The target is an ANTAR domain-containing protein from Ancylobacter. Its binding site is mostly helical, with acidic side chains beside a hydrophobic patch and a few loop residues at the edges.

Target sequence: MREHDEIVDAMAISLAQSTCDLADEREVALLLLSAGYDEREIADHRRQAVRLAAASRRTDSICAGLSGGAYG

The binder is a nanobody, numbered sequentially along its chain, and starts as: EVQLLESGGGEVQPGGSLRLSCAASGFTISDYYMSWYRQAPGKQREWVSTIYSSGSTLYAESVKGRFTISRDNAKNTLYLQMSSLRAEDTAVYYCAAFRNDWSRLRIDSYWGQGTLVTVKP

Predicted structure:
């Protein structure tokens, strides 16, 4: 069964693991296009994907600062 | 204990092929988004491919048509079949597993140590 959740989940992972400026909508769109998402998928899901990616990056930054670059 | 162990890297001529493996222990890979990333010296880590928990796949444009991601759930192993290799594919290749936790707004991740692929110029 294909789930909308899988698209937004994978999109958030791609964004979180990139160095993309998540506030720059053009940079986000270009990254997602290069990752193989189409324009409709990006328009439908990018904002929610950015929410999770941004929150995840904030948590990783705190951990990296405390442990000196230990990524899990 | 959770581990991801990559293997299959080595030296290859341009146009050659390699198959990378990533053996997972401590979790079931079909419950995760499994990905390959790569990092060339002095460059940022680059996403290569993902297989969704459903089995659907996605590829970076730079590798589409040349690389194939797959998994063997019985062996709990992720694969990357690389063909038509180019000098720009030279990098350390990493296996990664991701699970999203929307309730805590967190992406849980596990990473392997990497396996080096060198495509001779």
């Amino acid at each position: 069964m294909r789930e909308h959740d899988e698209i937004v989940d994978a999109m958030a992972i791609s964004l979180a693991q990139s160095t993309c400026d998540l506030a720059d909508e053009r940079e986000v769109a270009l990254l997602l296009l290069s990752a193989g998402y189409d324009e409709r998928e990006i328009a439908d899901h990018r904002r929610q994907a950015v929410r999770l990616a941004a929150a995840s990056r904030r948590t990783d930054s705190i951990c990296a600062g405390l442990s000196g670059g230990a990524y899990g | 204990e959770v581990q991801l162990l990559e293997s299959g890297g080595g030296e290859v001529q341009p146009g050659g092929s390699l198959r990378l493996s990533c053996a997972a222990s401590g979790f079931t890979i079909s419950d995760y988004y499994m990905s390959w990333y790569r990092q060339a010296p002095g460059k940022q880590r680059e996403w290569v491919s993902t297989i969704y928990s459903s089995g659907s796949t996605l590829y970076a444009e730079s590798v589409k048509g040349r690389f194939t991601i797959s998994r063997d759930n019985a062996k709990n192993t992720l694969y990357l079949q690389m063909s038509s290799l180019r000098a720009e594919d030279t990098a350390v290749y990493y296996c990664a597993a991701f699970r999203n936790d929307w309730s805590r707004l967190r992406i849980d991740s596990y990473w392997g140590q990497g396996t080096l692929v060198t495509v001779k110029p």

All structures and effects described here come from calculation, and none from experiment.

At the start, the binder's CDR1 and CDR2 loops meet target Glu6, Asp9, Ala10 and Ile13. CDR3 lies across Asp9, Ile13 and the target helix carrying Leu52, Ala55 and Ser56, while framework residues reach target Gln17, Thr19 and Ala35. Each mutant is built on the running best and compared with it.

The first mutant has aspartate in place of binder Leu105, and predicted affinity falls. This CDR3 leucine rests against target Leu52 and Ala55, whereas the mutant cannot be placed reliably. A short, charged side chain probably suits that nonpolar surface poorly. The starting design remains the running best.

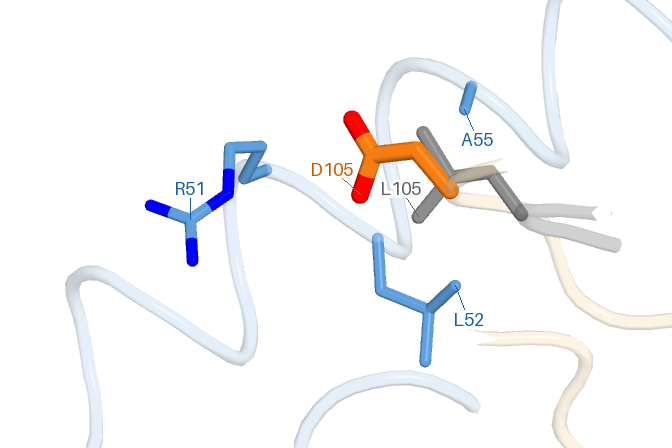
Aspartate in place of Leu105 near target Arg51, Leu52 and Ala55, with the old side chain gray, the new one orange and target residues blue. These views use one predicted model apiece and draw its polar contacts as dashes; only those that persist from model to model count as bonds in the text.

With arginine in place of Ser53 in CDR2, the nanobody is expected to be a stronger binder. The serine hydrogen-bonds to target Glu6. Arginine has a backbone hydrogen bond to that residue and also forms a salt bridge with target Asp9. Its length and positive charge seem well matched to this acidic stretch, and the mutant becomes the running best.

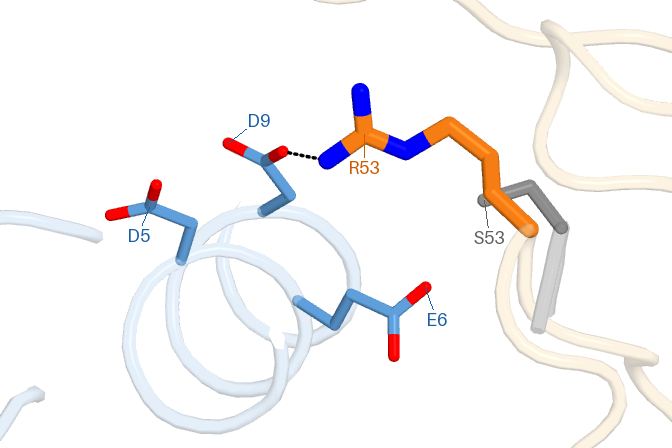
Arginine in place of Ser53, beside target Asp5, Glu6 and Asp9.

Phenylalanine in place of Asn100 in CDR3 is strongly disfavored by the calculation. The asparagine hydrogen-bonds to both the backbone and side chain of target Asp9, and fits against target Ile13 and Leu52. No dependable binding arrangement emerges with phenylalanine, whose ring may be too large for the space. Asn100 stays.

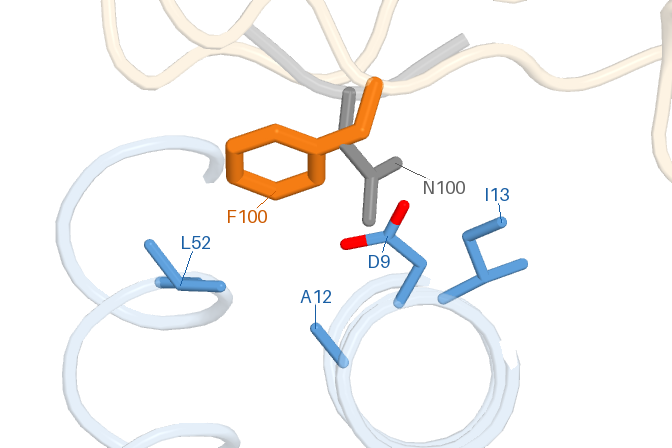
Phenylalanine in place of Asn100, among target Asp9, Ala12, Ile13 and Leu52.

Glutamate in place of the same Asn100 makes the nanobody much less likely to bind, by the model. The mutant's contacts are too uncertain to describe, but it would bring a negative charge next to target Asp9 and two hydrophobic side chains. Repulsion and the cost of burying a charge are both plausible causes. The substitution is dropped.

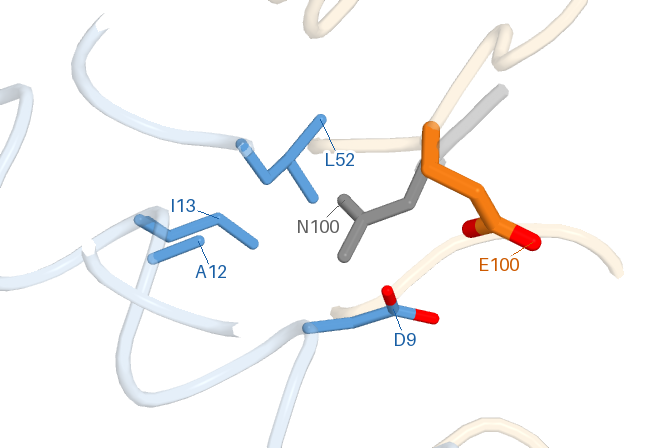
Glutamate in place of Asn100, with target Asp9, Ala12, Ile13 and Leu52.

The next mutant combines asparagine in place of binder Ser54 with tryptophan in place of Arg106, and predicted affinity falls sharply. Ser54 holds target Glu6 through backbone and side-chain hydrogen bonds, while Arg106 only grazes target Leu52, Ser56 and Thr59. The mutant has no well-defined position on the target. Disturbed bonding to Glu6 or added bulk in CDR3 could be responsible, and neither substitution is kept.

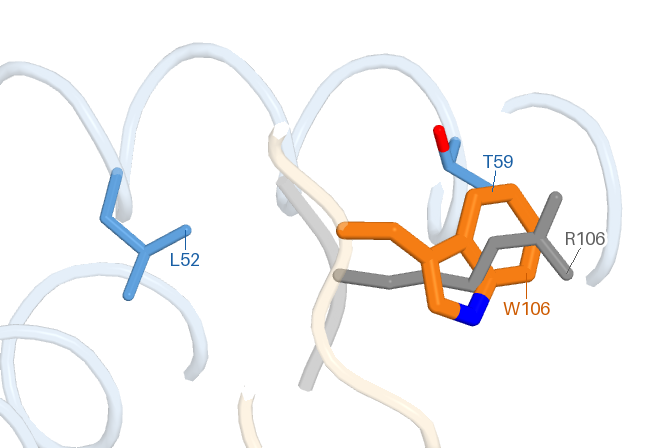
Tryptophan in place of Arg106, near target Leu52 and Thr59.

When phenylalanine in place of binder Asn100 is paired with aspartate in place of Leu105, the modelled interaction gets much weaker. The original residues bond to target Asp9 and cover target Leu52 and Ala55, and no reliable complex is found without them. Each substitution is already unfavorable alone, and neither rescues the other. The running best is unchanged.

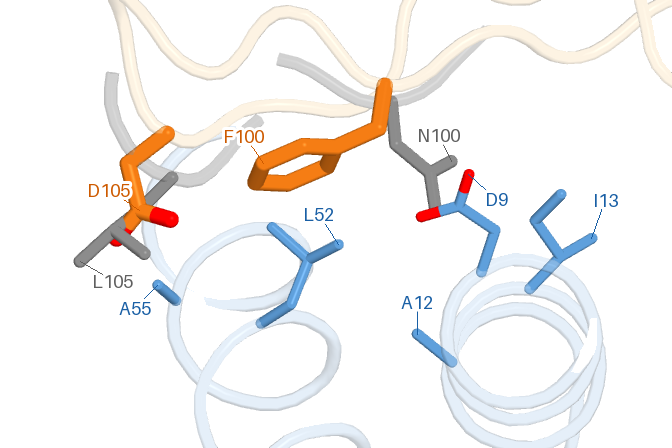
Phenylalanine in place of Asn100 and aspartate in place of Leu105, overlaid on the earlier design's pose near target Asp9, Ile13, Leu52 and Ala55.

A mutant with tryptophan in place of binder Tyr33, isoleucine in place of Phe98 and glycine in place of Ile107 is expected to be a far weaker binder. All three original residues touch target Ile13. Tyr33 also hydrogen-bonds to target Asp9, and Ile107 reaches target Ala12, Leu52 and Ser56. The mutant's placement is uncertain. Disrupted packing around Ile13 is a reasonable explanation, though no single substitution can be blamed, and all three are set aside.

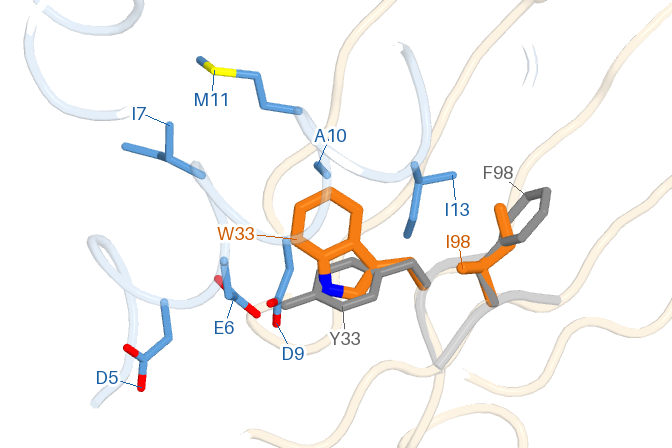
Tryptophan in place of Tyr33 and isoleucine in place of Phe98, overlaid on the earlier design's pose near target Glu6, Asp9, Ala10 and Ile13.

Phenylalanine in place of binder Tyr52, together with arginine in place of Trp102, is disfavored by the calculation. Phenylalanine keeps the tyrosine's contacts with target Glu6 and Ala10. Arginine exchanges a hydrogen bond to target Asp9 for a salt bridge, but gives up the tryptophan's packing against target Val8, Gln48 and Leu52. Nearby, binder Asn100 loses its bond to the Asp9 backbone and its contact with target Ile13, and binder Leu105 leaves target Leu52. The new charge pair apparently fails to make up for these losses, and the mutant is not kept.

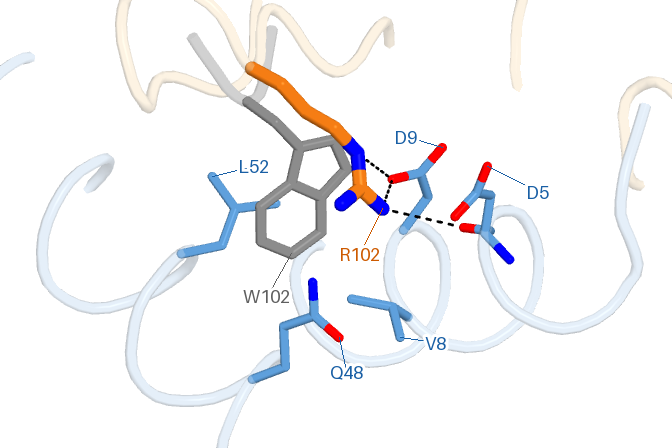
Arginine in place of Trp102, with target Val8, Asp9, Gln48 and Leu52.

With tyrosine in place of binder Ser54 and phenylalanine in place of Leu105, predicted affinity drops steeply. Serine's bonds to target Glu6 and leucine's fit against target Leu52 and Ala55 give way to an unresolved interface. Either ring might crowd its site, but their effects cannot be separated. Both original residues stay.

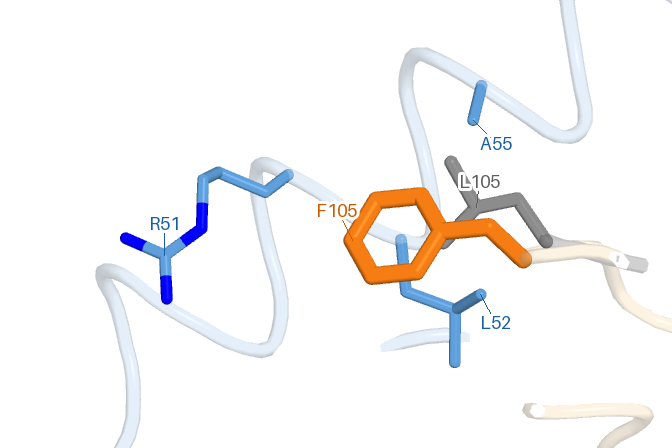
Phenylalanine in place of Leu105, beside target Arg51, Leu52 and Ala55.

Glutamate in place of binder Phe98 and serine in place of Leu105 give a mutant that is far less likely to bind, by the model. Phe98 normally lies against target Ile13 and Gln17, and Leu105 against target Leu52 and Ala55. The calculation settles on no convincing arrangement, perhaps because two hydrophobic contacts turn polar at once. Neither substitution goes forward.

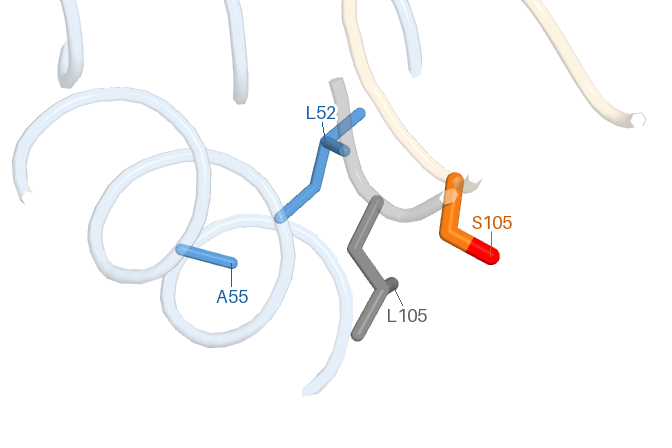
Serine in place of Leu105, overlaid on the earlier design's pose beside target Leu52 and Ala55.

Tryptophan in place of binder Ile107 makes the modelled interaction much weaker. The isoleucine sits among target Ala12, Ile13, Leu52 and Ser56, with a backbone hydrogen bond to Ser56. The mutant cannot be positioned with confidence, which suggests that this space between helices is too tight for an indole ring. Ile107 is retained.

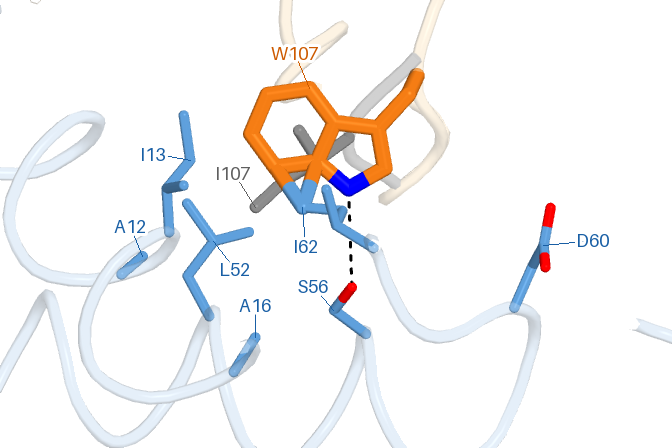
Tryptophan in place of Ile107, among target Ala12, Ile13, Ala16, Leu52 and Ser56.

Glutamate in place of binder Ser54 is heavily disfavored by the calculation. Serine's small hydroxyl can donate a hydrogen bond to target Glu6, whereas a second carboxylate would probably repel it, although no trustworthy structure is available to show this. Every mutant with a larger residue here fares poorly, but only this one isolates the position. Ser54 stays.

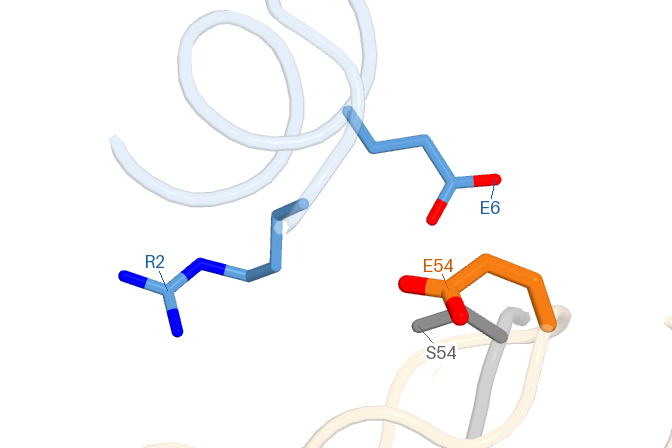
Glutamate in place of Ser54, near target Arg2 and Glu6.

With valine in place of binder Asn100, predicted affinity rises. Valine gives up the hydrogen bonds to target Asp9 yet still nestles against target Asp9, Ile13 and Leu52. Taken with the phenylalanine and glutamate mutants, this suggests that a compact, uncharged side chain matters more here than those bonds. The running best now carries Arg53 and Val100.

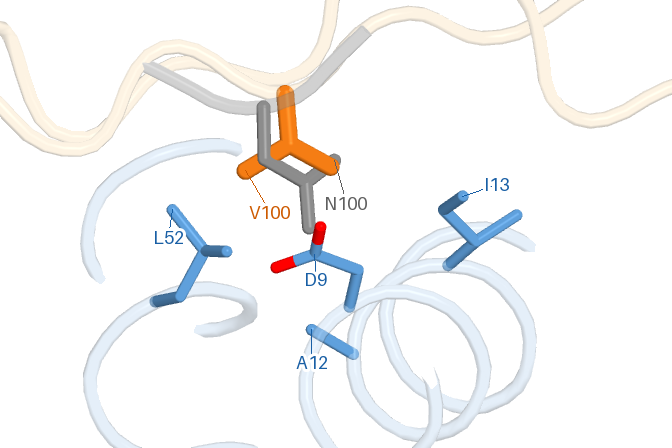
Valine in place of Asn100, among target Asp9, Ala12, Ile13 and Leu52.

Arginine in place of binder Tyr59, along with tyrosine in place of Asp108, makes the nanobody more likely to bind, by the model. Position 59 only brushes target Ala35 before and after, and neither residue at 108 has a lasting contact with the target. The contacts do not explain the gain. Both substitutions join the running best.

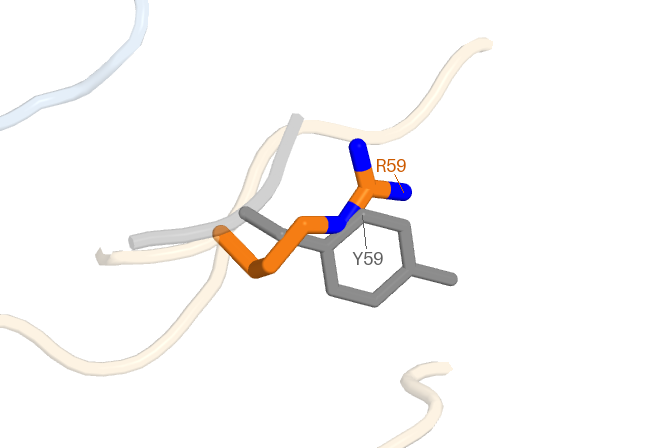
Arginine in place of Tyr59, with no target residue close enough to be drawn.

Phenylalanine in place of binder Leu58 and tyrosine back in place of Arg59 leave predicted affinity about level. Leucine's packing against target Gly36 and Tyr37 disappears, as does arginine's faint contact with target Ala35. Elsewhere, binder Arg106 gains a salt bridge to target Asp60, which may offset those losses. The running best keeps Leu58 and Arg59.

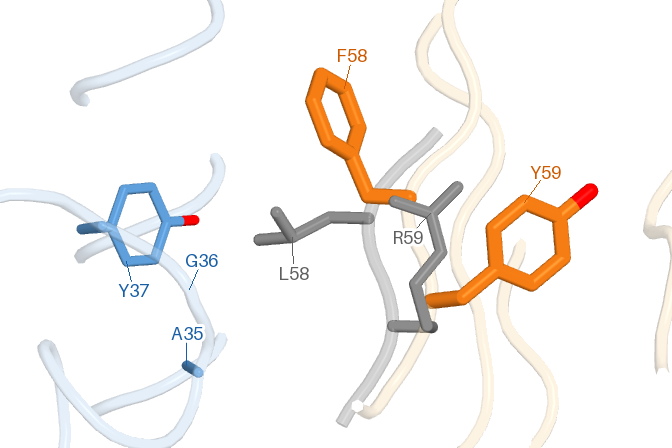
Phenylalanine in place of Leu58 and tyrosine in place of Arg59, near target Ala35, Gly36 and Tyr37.

A mutant carrying leucine in place of binder Tyr52, glutamate in place of Leu58 and asparagine back in place of Val100 is favored by the calculation. The new leucine touches target Glu6 but no longer Ala10. Glu58 loses contact with target Gly36, stays against target Tyr37 and adds a hydrogen bond to it, while Asn100 restores the bonds to target Asp9. Binder Arg53 loses a salt bridge it had with target Glu6, and binder Leu105 a contact with target Arg51. The added hydrogen bonds may outweigh these losses, but no substitution earns the credit alone, especially as valine is preferred to asparagine in the earlier single comparison. All three enter the running best.

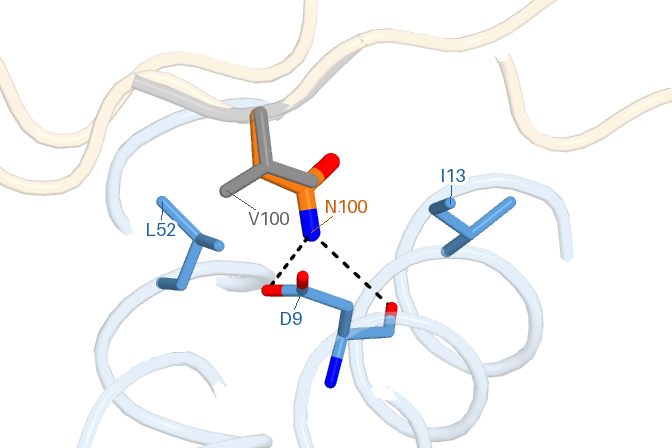
Asparagine in place of Val100, with target Asp9, Ile13 and Leu52.

With glutamate in place of binder Phe98 as the only substitution, the modelled interaction gets far weaker. Glutamate still touches target Ile13 and Gln17 and adds a hydrogen bond to Gln17. Binder Ser109 also gains a bond to Gln17, and binder Leu105 reaches target Arg51. Despite these extra contacts, a carboxylate is probably a costly replacement for an aromatic ring against hydrophobic Ile13. Phe98 stays.

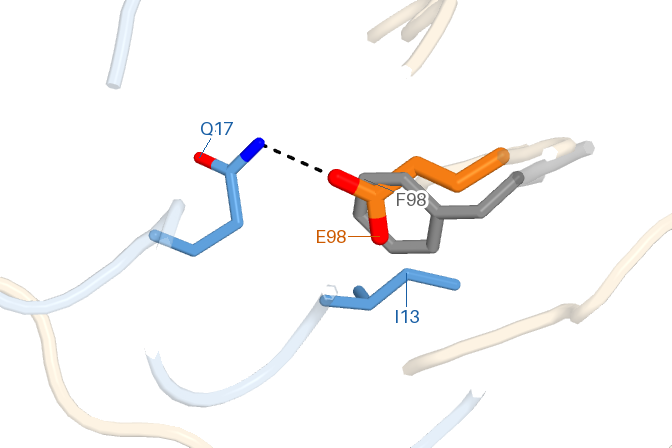
Glutamate in place of Phe98, beside target Ile13 and Gln17.

The best design overall differs from the start by binder Leu52, Arg53, Glu58, Arg59 and Tyr108. It is expected to be a much stronger binder than the starting design, and its interface is predicted with confidence.

Its sequence is: EVQLLESGGGEVQPGGSLRLSCAASGFTISDYYMSWYRQAPGKQREWVSTILRSGSTERAESVKGRFTISRDNAKNTLYLQMSSLRAEDTAVYYCAAFRNDWSRLRIYSYWGQGTLVTVKP

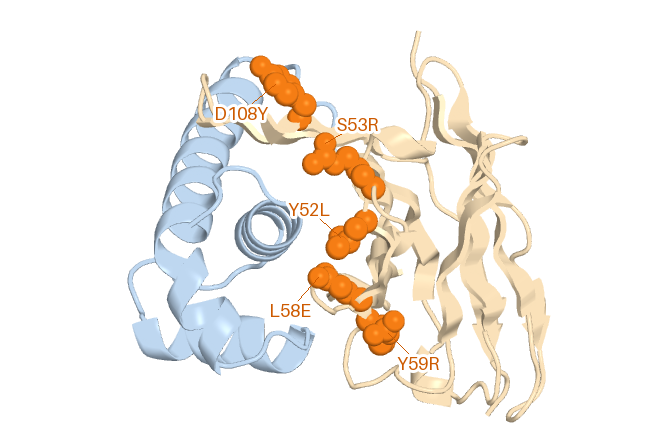
The whole final complex, with the target pale blue, the binder pale orange and the side chains that differ from the start as orange spheres.

Against this target, the predictions favor a binder that complements the acidic Glu6 and Asp9 while covering the hydrophobic surface around target Ile13 and Leu52. On the acidic side, that means arginine at binder position 53, a small hydrogen-bonding serine at 54, and a compact, neutral residue such as valine or asparagine at 100, supported by Tyr33. On the hydrophobic side, they favor binder Phe98, Leu105 and Ile107, and probably Trp102. Binder Leu52, Glu58, Arg59 and Tyr108 are supported only as parts of combinations.

The predictions argue against negative charge at binder positions 54, 98, 100 and 105, and against large rings at 100 and 107. They also suggest that a new hydrogen bond or salt bridge is a poor trade when it costs CDR3 its hydrophobic packing.